# Shaping a nanobody against a GntR family regulator

The surface this nanobody covers consists of one face of a helix, the loop leading into it, and a neighbouring patch around a tyrosine. It belongs to a GntR family transcriptional regulator from Acidobacteriaceae, and the sequence shown may be just one domain. All structures and effects on binding here are computed estimates, and none has been measured.

Target sequence: MTHSLNKRKETVAIDCTMDRESFVPLYLQIKSWLLSKIEAGQLSQGDVIPSETQFTSALRVSRGTVRQALFELRLEGYLVRKKGLGTFIGLSDSNMLRDSRC

Starting nanobody: QVQLQQSGGGLVQAGGSLRLSCAASGRTSGIGTTGWFRQAPGKEREFVGGISLIGGSTTYADSVRGRFTISRDDAKATVYLQMNSLKPEDTAVYYCATSYFSRVGRLTGLYHIWGQGTQVTVSS

Co-folded model of the target and the binder:
Amino acid sequence: MTHSLNKRKETVAIDCTMDRESFVPLYLQIKSWLLSKIEAGQLSQGDVIPSETQFTSALRVSRGTVRQALFELRLEGYLVRKKGLGTFIGLSDSNMLRDSRC
Amino acid sequence: QVQLQQSGGGLVQAGGSLRLSCAASGRTSGIGTTGWFRQAPGKEREFVGGISLIGGSTTYADSVRGRFTISRDDAKATVYLQMNSLKPEDTAVYYCATSYFSRVGRLTGLYHIWGQGTQVTVSS
């Protein structure tokens, strides 16, 4: 039985598929996917999110598309950027009660 | 672009009923969900309920389950919030909002277009 090693802090796997036939911009699709992970409790306060490179590689989207999604989520109070360390879930007070639902 | 026009708010006695409307115009074929939120004075905006326009499923906050019902009229691109058994604590500005995705979510960030808000006041 594995025990302590299964507690490694890793980000979620990027398990979404981009719908390129939709009129919905790809950056909104990325935002929605991340918000769904927060809502489902798969990403919680202080967790690291996938890197820009992980997003571009997994989804085959431009870095600009990923940056726009992450920038908007930061402005909306869902993410914080820690220089040299990456981007983390950083819920503002107005968002804290939402991340444990669903 | 989609625009949302709300109507149906007002003053009502406790125990009464009210129906809010959220009419969508513009490029409505891409709307996947409509959600209802409310914001009482001094409080954060909170989820009330939502409907998936793809499958018709509804979801409600526990505080309104059994009292509020969401329905739709696809021909008018309108979603309704029927509020029954109203209580003074239901007093708030009510907002409808839409998302392009078909899953009803509770986080405000999942919704891209918002209505202007309508006041509901429930007197004791």

Residues are numbered sequentially along each chain, without an antibody numbering scheme.

Most starting contacts come from the binder's third complementarity-determining loop, CDR3. Its Tyr100 and Phe101 cover the stretch from target Phe23 to Ser32. Farther along the helix, binder Leu107 and Leu110 meet target Leu35, while binder Arg103, Arg106 and Leu107 make polar contacts with target Glu39. Each design is built from, and compared with, the best so far, called the incumbent.

## 1. Positions 30 and 55

Versus the incumbent, a design with serine in place of Gly30 and aspartate in place of Gly55 is predicted to bind about equally well. In CDR1, serine turns a glancing contact with target Phe23 into packing, without evident gain. Position 55, in CDR2, has no stable contact before or after. The starting design remains the incumbent.

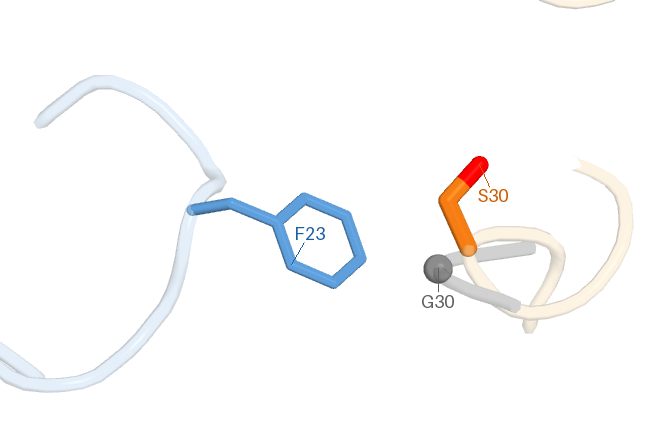
Serine in place of Gly30 beside target Phe23, with the old side chain gray, the new one orange and target residues blue. Throughout, dashed lines are the polar contacts of just the one model drawn; the text follows the consensus of the predictions, so the two can differ.

## 2. Positions 101 and 112

With tyrosine in place of Phe101 and methionine in place of His112, the predicted interaction suffers badly. The original CDR3 rings rest against target Val24, Gln29 and Ser32, and against Leu28, respectively. The variant cannot be placed reliably, so its contacts are unknown. Tyrosine's hydroxyl may fit poorly, but either mutation could be responsible.

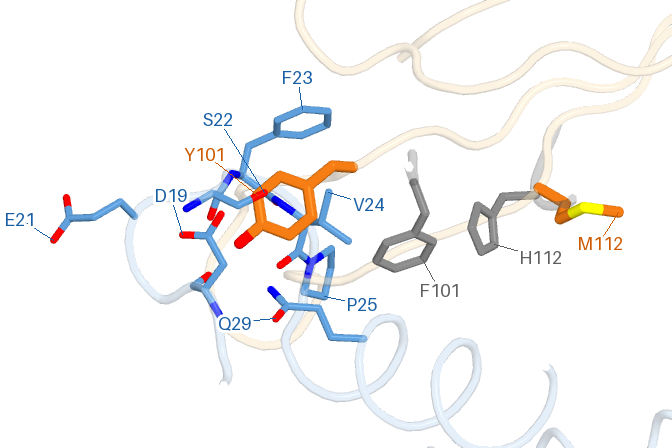
Tyr101 and Met112 overlaid on the incumbent's pose, near target Phe23, Val24 and Gln29.

## 3. Positions 30, 100 and 107

For lysine in place of Gly30, arginine in place of Tyr100 and isoleucine in place of Leu107, the computed outcome is strongly negative. No dependable binding arrangement emerges. Arginine brings charge where tyrosine covers the nonpolar target residues Phe23, Val24 and Leu28, and lysine adds more nearby. Isoleucine branches closer to the backbone than leucine, which might disturb the hydrogen bond to target Glu39.

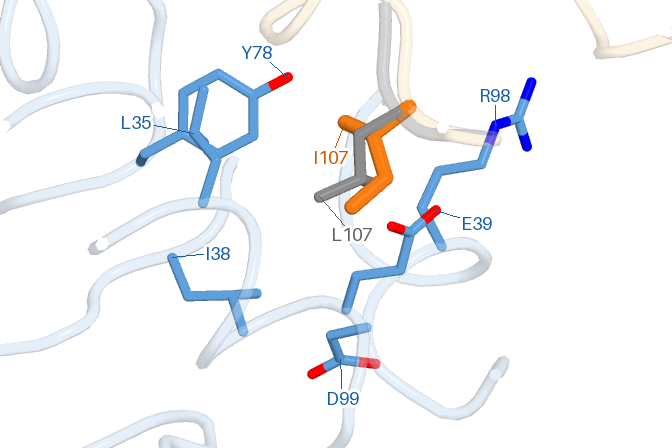
Ile107 overlaid on the incumbent's pose, with target Leu35, Ile38, Glu39 and Tyr78.

## 4. Positions 30, 32 and 108

Consider serine in place of Gly30, lysine in place of Gly32 and proline in place of Thr108, which together improve predicted binding. Ser30 again lies against target Phe23, while binder position 32, also in CDR1, stays out of lasting contact. Like threonine, Pro108 grazes target Tyr78, and it now brushes Asn95 too. Proline may stiffen CDR3, though its effect is not isolated. This design becomes the incumbent.

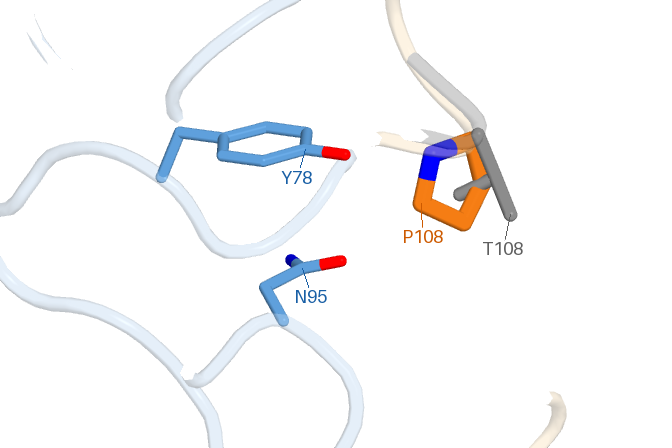
Proline in place of Thr108, beside target Tyr78 and Asn95.

## 5. Positions 100 and 107

Predicted affinity with threonine in place of Tyr100 and aspartate in place of Leu107 is severely compromised, and the binding geometry is unresolved. Threonine offers less surface than tyrosine to target Phe23 and Val24. The incumbent's Leu107 nestles among target Leu35, Ile38, Glu39, Tyr78 and Leu97, a largely nonpolar site where aspartate would probably be costly to bury and repelled by the glutamate.

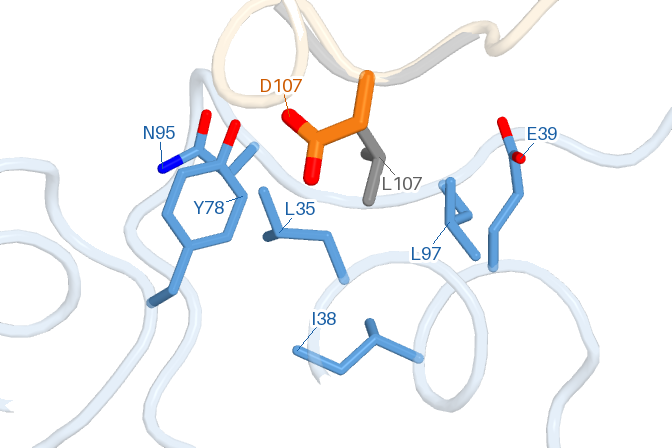
Asp107 overlaid on the incumbent's pose, among target Leu35, Ile38, Glu39, Tyr78 and Leu97.

## 6. Positions 30 and 105

If aspartate in place of Ser30 and serine in place of Gly105 are tested together, the design is expected to fall far behind the incumbent. The model finds no trustworthy placement. Aspartate brings charge toward target Phe23. Gly105 only skims target Glu39, but may allow a CDR3 bend that other residues resist. Both explanations are conjecture.

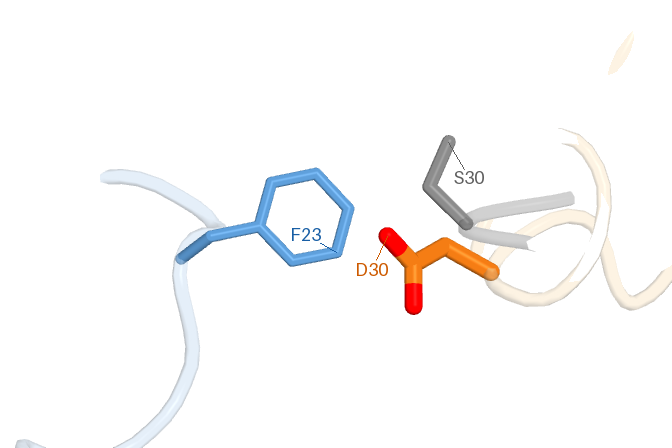
Aspartate in place of Ser30, beside target Phe23.

## 7. Positions 106 and 107

Versus the incumbent, lysine in place of Arg106 with tyrosine in place of Leu107 is predicted to bind much worse. Lysine keeps the backbone hydrogen bond with target Glu39 and also packs against it. Tyrosine still meets target Ile38, Glu39 and Tyr78, but loses Leu35, Leu97 and its own backbone bond to Glu39. This suggests the rigid ring fits poorly, although lysine may share the blame.

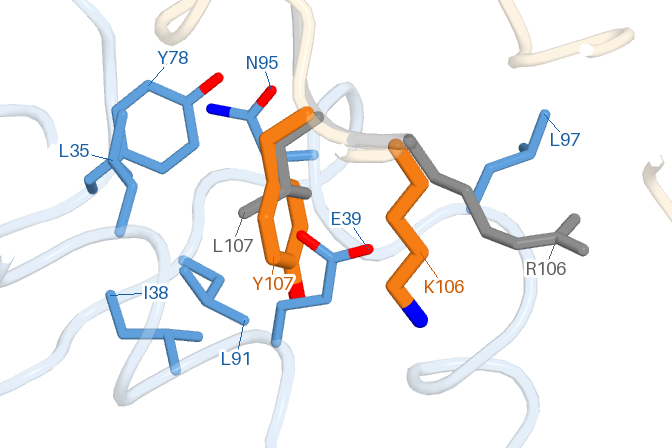
Lys106 and Tyr107, with target Leu35, Ile38, Glu39, Tyr78 and Leu97.

## 8. Positions 30, 100 and 106

With isoleucine in place of Ser30, isoleucine in place of Tyr100 and glutamine in place of Arg106, the modelled interaction suffers greatly. Ile30 maintains contact with target Phe23, but Ile100 loses it and holds only Val24. Gln106 keeps the backbone bond with target Glu39 and reaches Leu97, yet gives up a positive charge. Framework Glu44 also parts from target Ser94. Lost aromatic packing is one plausible cause.

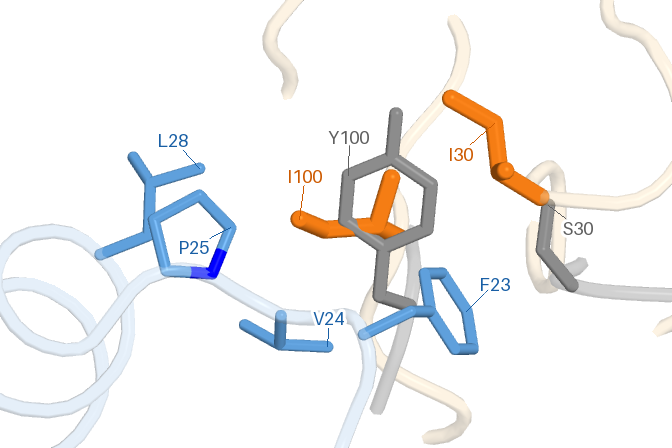
Ile30 and Ile100, near target Phe23, Val24 and Leu28.

## 9. Positions 54 and 110

For serine in place of Ile54 and valine in place of Leu110, the computed outcome is positive for binding. Position 54, in CDR2, has no persistent contact either way. The shorter Val110 keeps target Leu35 but releases Ser32. Elsewhere, binder Phe101 gains target Leu28 and Arg103 gains Ser36, while Leu107 loses Leu35. CDR3 seems to settle differently, which may explain the gain. Both mutations pass into the new incumbent.

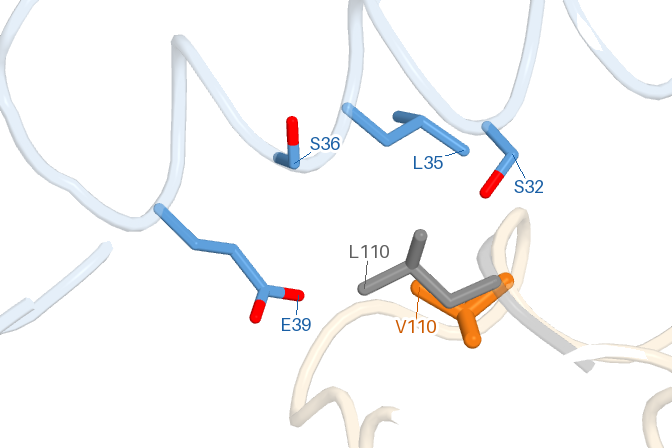
Valine in place of Leu110, with target Ser32, Leu35, Ser36 and Glu39.

## 10. Positions 100, 101 and 107

Consider phenylalanine in place of Tyr100, asparagine in place of Phe101 and lysine in place of Leu107, which sharply worsen predicted binding. The complex has no reliable arrangement. Position 100 loses only a hydroxyl, but asparagine removes the ring covering target Val24, Leu28, Gln29 and Ser32, and lysine brings charge toward Ile38 and Leu97. Those larger changes could mask a harmless Phe100.

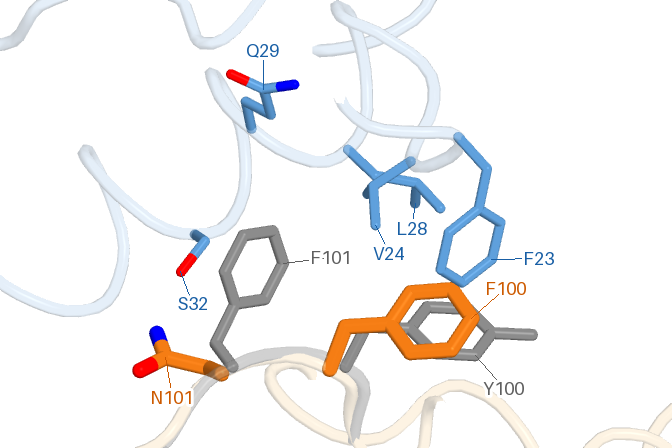
Phe100 and Asn101 overlaid on the incumbent's pose, near target Phe23, Val24, Leu28, Gln29 and Ser32.

## 11. Positions 100, 107 and 109

Computed affinity with arginine in place of Tyr100, methionine in place of Leu107 and threonine in place of Gly109 is heavily compromised. The binder's position is uncertain. Arginine again replaces the ring beside target Phe23, while methionine stays nonpolar but changes shape. Gly109 forms a backbone hydrogen bond with target Tyr78, a close approach that threonine could obstruct.

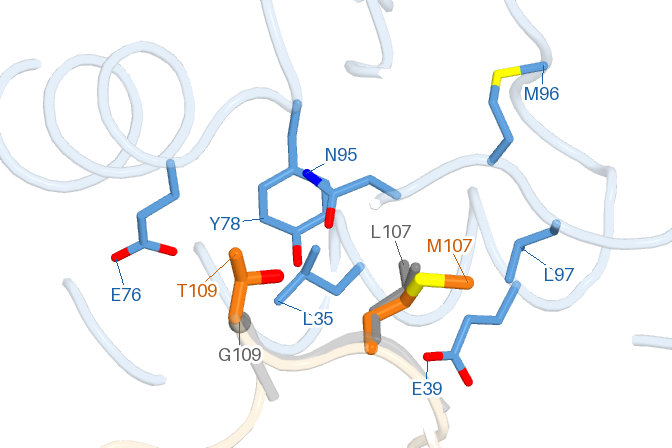
Met107 and Thr109 overlaid on the incumbent's pose, near target Leu35, Glu39, Tyr78 and Leu97.

## 12. Positions 30, 103 and 109

If glutamine in place of Ser30, serine in place of Arg103 and arginine in place of Gly109 are tested, the prediction puts them far behind the incumbent. No convincing complex is modelled. Glutamine adds bulk beside target Phe23, and serine cannot reproduce Arg103's salt bridge with target Glu39. Arginine at 109 may crowd target Tyr78, but these effects cannot be separated.

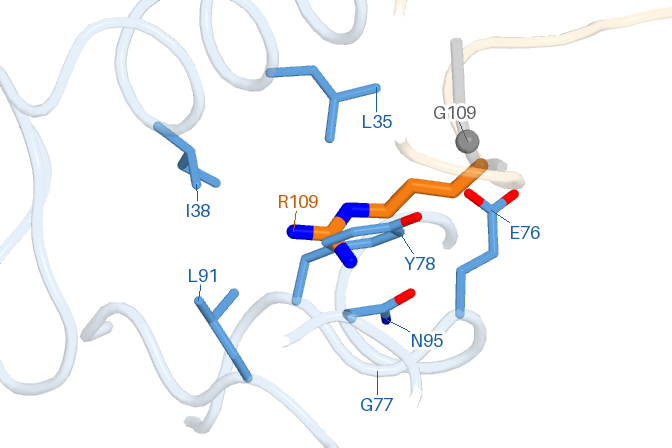
Arg109 overlaid on the incumbent's pose, near target Leu35, Glu76 and Tyr78.

## 13. Positions 105 and 107

Versus the incumbent, arginine in place of Gly105 with alanine in place of Leu107 is expected to bind far worse. Its contacts cannot be established. Alanine is probably too short to fill leucine's space among target Ile38, Tyr78, Asn95 and Leu97. Any attraction between Arg105 and target Glu39 appears insufficient, and losing glycine may itself strain the loop.

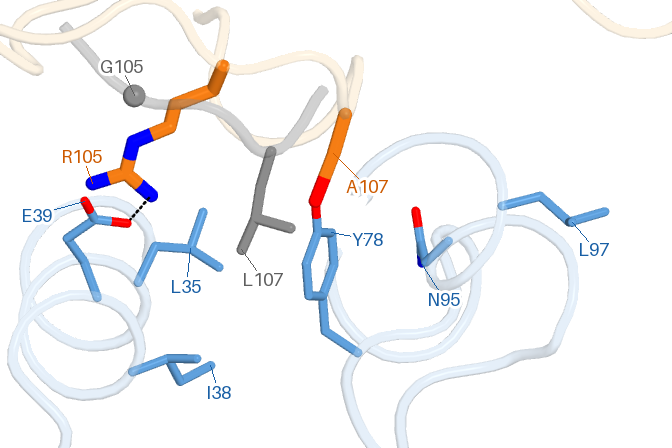
Arg105 and Ala107, with target Ile38, Glu39, Tyr78 and Leu97.

## 14. Positions 100, 101 and 110

With serine in place of Tyr100, tyrosine in place of Phe101 and threonine in place of Val110, the predicted interaction suffers severely, leaving no well-defined placement. Serine strips away the ring against target Phe23, Val24 and Leu28. The other mutations introduce hydroxyls where the incumbent packs against target Leu28 and Leu35. All three make the contact surface more polar, which probably suits it poorly.

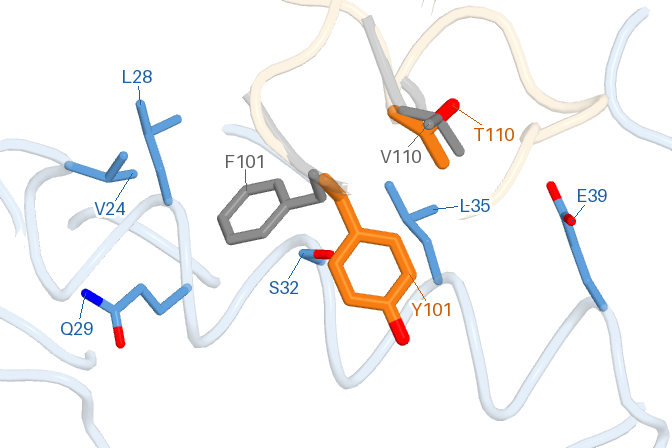
Tyr101 and Thr110 overlaid on the incumbent's pose, near target Val24, Leu28, Ser32 and Leu35.

## 15. Positions 103 and 107

For glutamine in place of Arg103 and phenylalanine in place of Leu107, the computed outcome is markedly negative. The modelled geometry is too uncertain to read. Neutral glutamine cannot keep the salt bridge with target Glu39. Phenylalanine, like tyrosine in design 7, may be the wrong shape for the space beside target Ile38 and Tyr78.

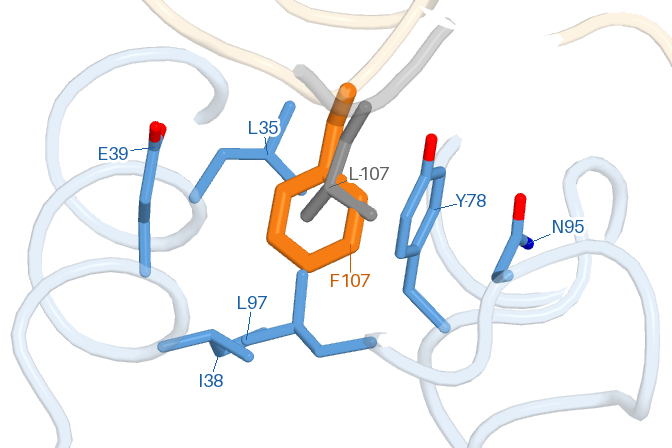
Phenylalanine in place of Leu107, with target Ile38, Glu39, Tyr78 and Leu97.

## 16. Positions 55, 103 and 110

Consider aspartate in place of Gly55, valine in place of Arg103 and leucine in place of Val110, which improve predicted binding. Position 55 still makes no lasting contact. Valine gives up both target Ser36 and the salt bridge with Glu39, so that bridge appears dispensable here. The restored Leu110 spans target Leu35 and Glu39, and binder His112 gains a hydrogen bond to target Ser32. These gains may compensate, and all three mutations enter the incumbent.

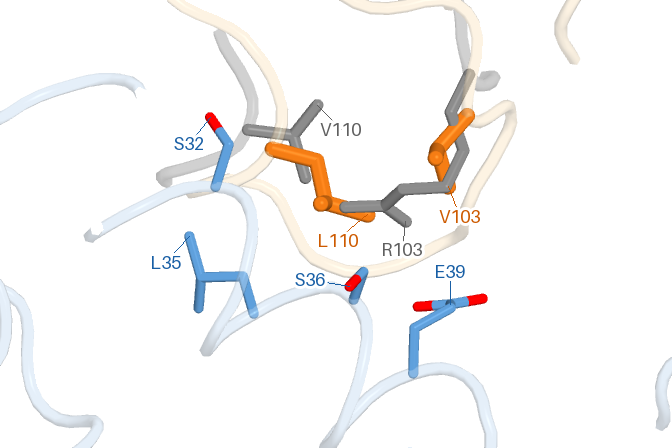
Val103 and Leu110, with target Ser32, Leu35, Ser36 and Glu39.

## 17. Positions 108 and 112

Predicted affinity with glycine in place of Pro108 and asparagine in place of His112 is improved. Glycine still grazes target Tyr78 but leaves Asn95. Asparagine loses histidine's hydrogen bond to target Ser32 and only brushes Leu28, where histidine packed. These thinner contacts do not explain the gain. Both mutations are kept.

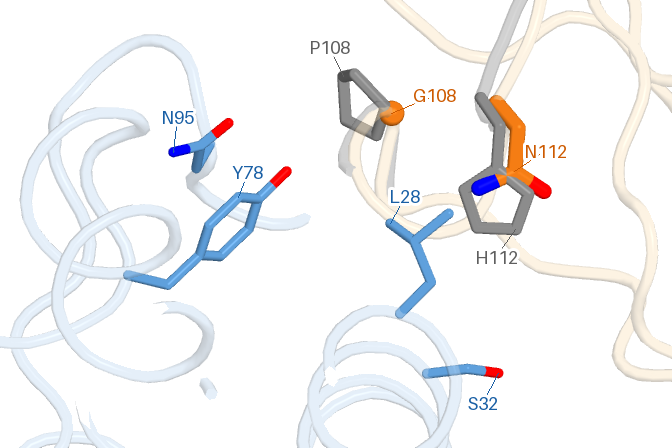
Gly108 and Asn112, with target Leu28, Ser32, Tyr78 and Asn95.

## The resulting nanobody

Design 17 is the overall best, and is predicted to bind far better than the start, with a confidently modelled interface.

Final sequence: QVQLQQSGGGLVQAGGSLRLSCAASGRTSSIKTTGWFRQAPGKEREFVGGISLSDGSTTYADSVRGRFTISRDDAKATVYLQMNSLKPEDTAVYYCATSYFSVVGRLGGLYNIWGQGTQVTVSS

It differs from the start at Ser30, Lys32, Ser54, Asp55, Val103, Gly108 and Asn112. In this complex, binder Val103 rests on target Ser36, and Arg106 supplies a salt bridge to target Glu39. One possible liability is binder Asp62, which lies near the like-charged target Asp99.

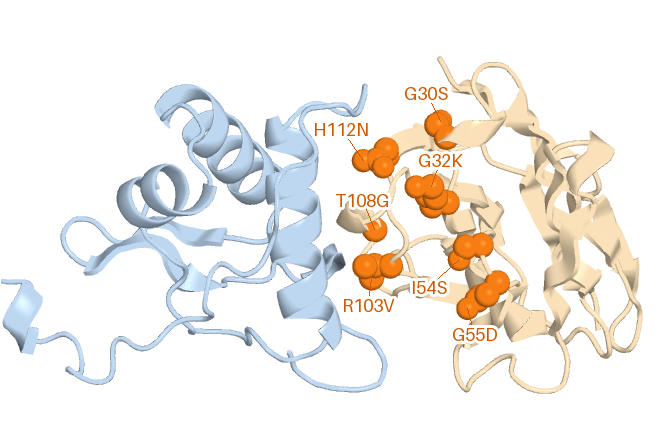
The whole final complex, with the target pale blue, the binder pale orange and side chains that differ from the start as orange spheres.

## What this target wants

The predictions favor a CDR3 that covers two largely nonpolar patches. At the first, binder Tyr100 and Phe101 lay aromatic rings over target Phe23, Val24 and Leu28, with Arg27 and Ser30 from CDR1 also meeting Phe23. At the second, binder Leu107 fits among target Ile38, Tyr78 and Leu97, while an aliphatic residue at 110, leucine or valine, covers Leu35.

They also favor keeping the backbone hydrogen bonds from binder Arg106 and Leu107 to target Glu39, and from Gly109 to Tyr78. Arginine at 106 offers Glu39 a positive partner, and glycine at 105 and 109 probably preserves the loop's shape and close approach. Binder positions 54, 55, 103, 108 and 112 allow some variation.

The changes to avoid, on these predictions, are charged or smaller residues at 100, more polar ones at 101, and replacements for Leu107, Gly105 or Gly109. Every such design fares much worse, but each carries several mutations, so the individual preferences remain inferences.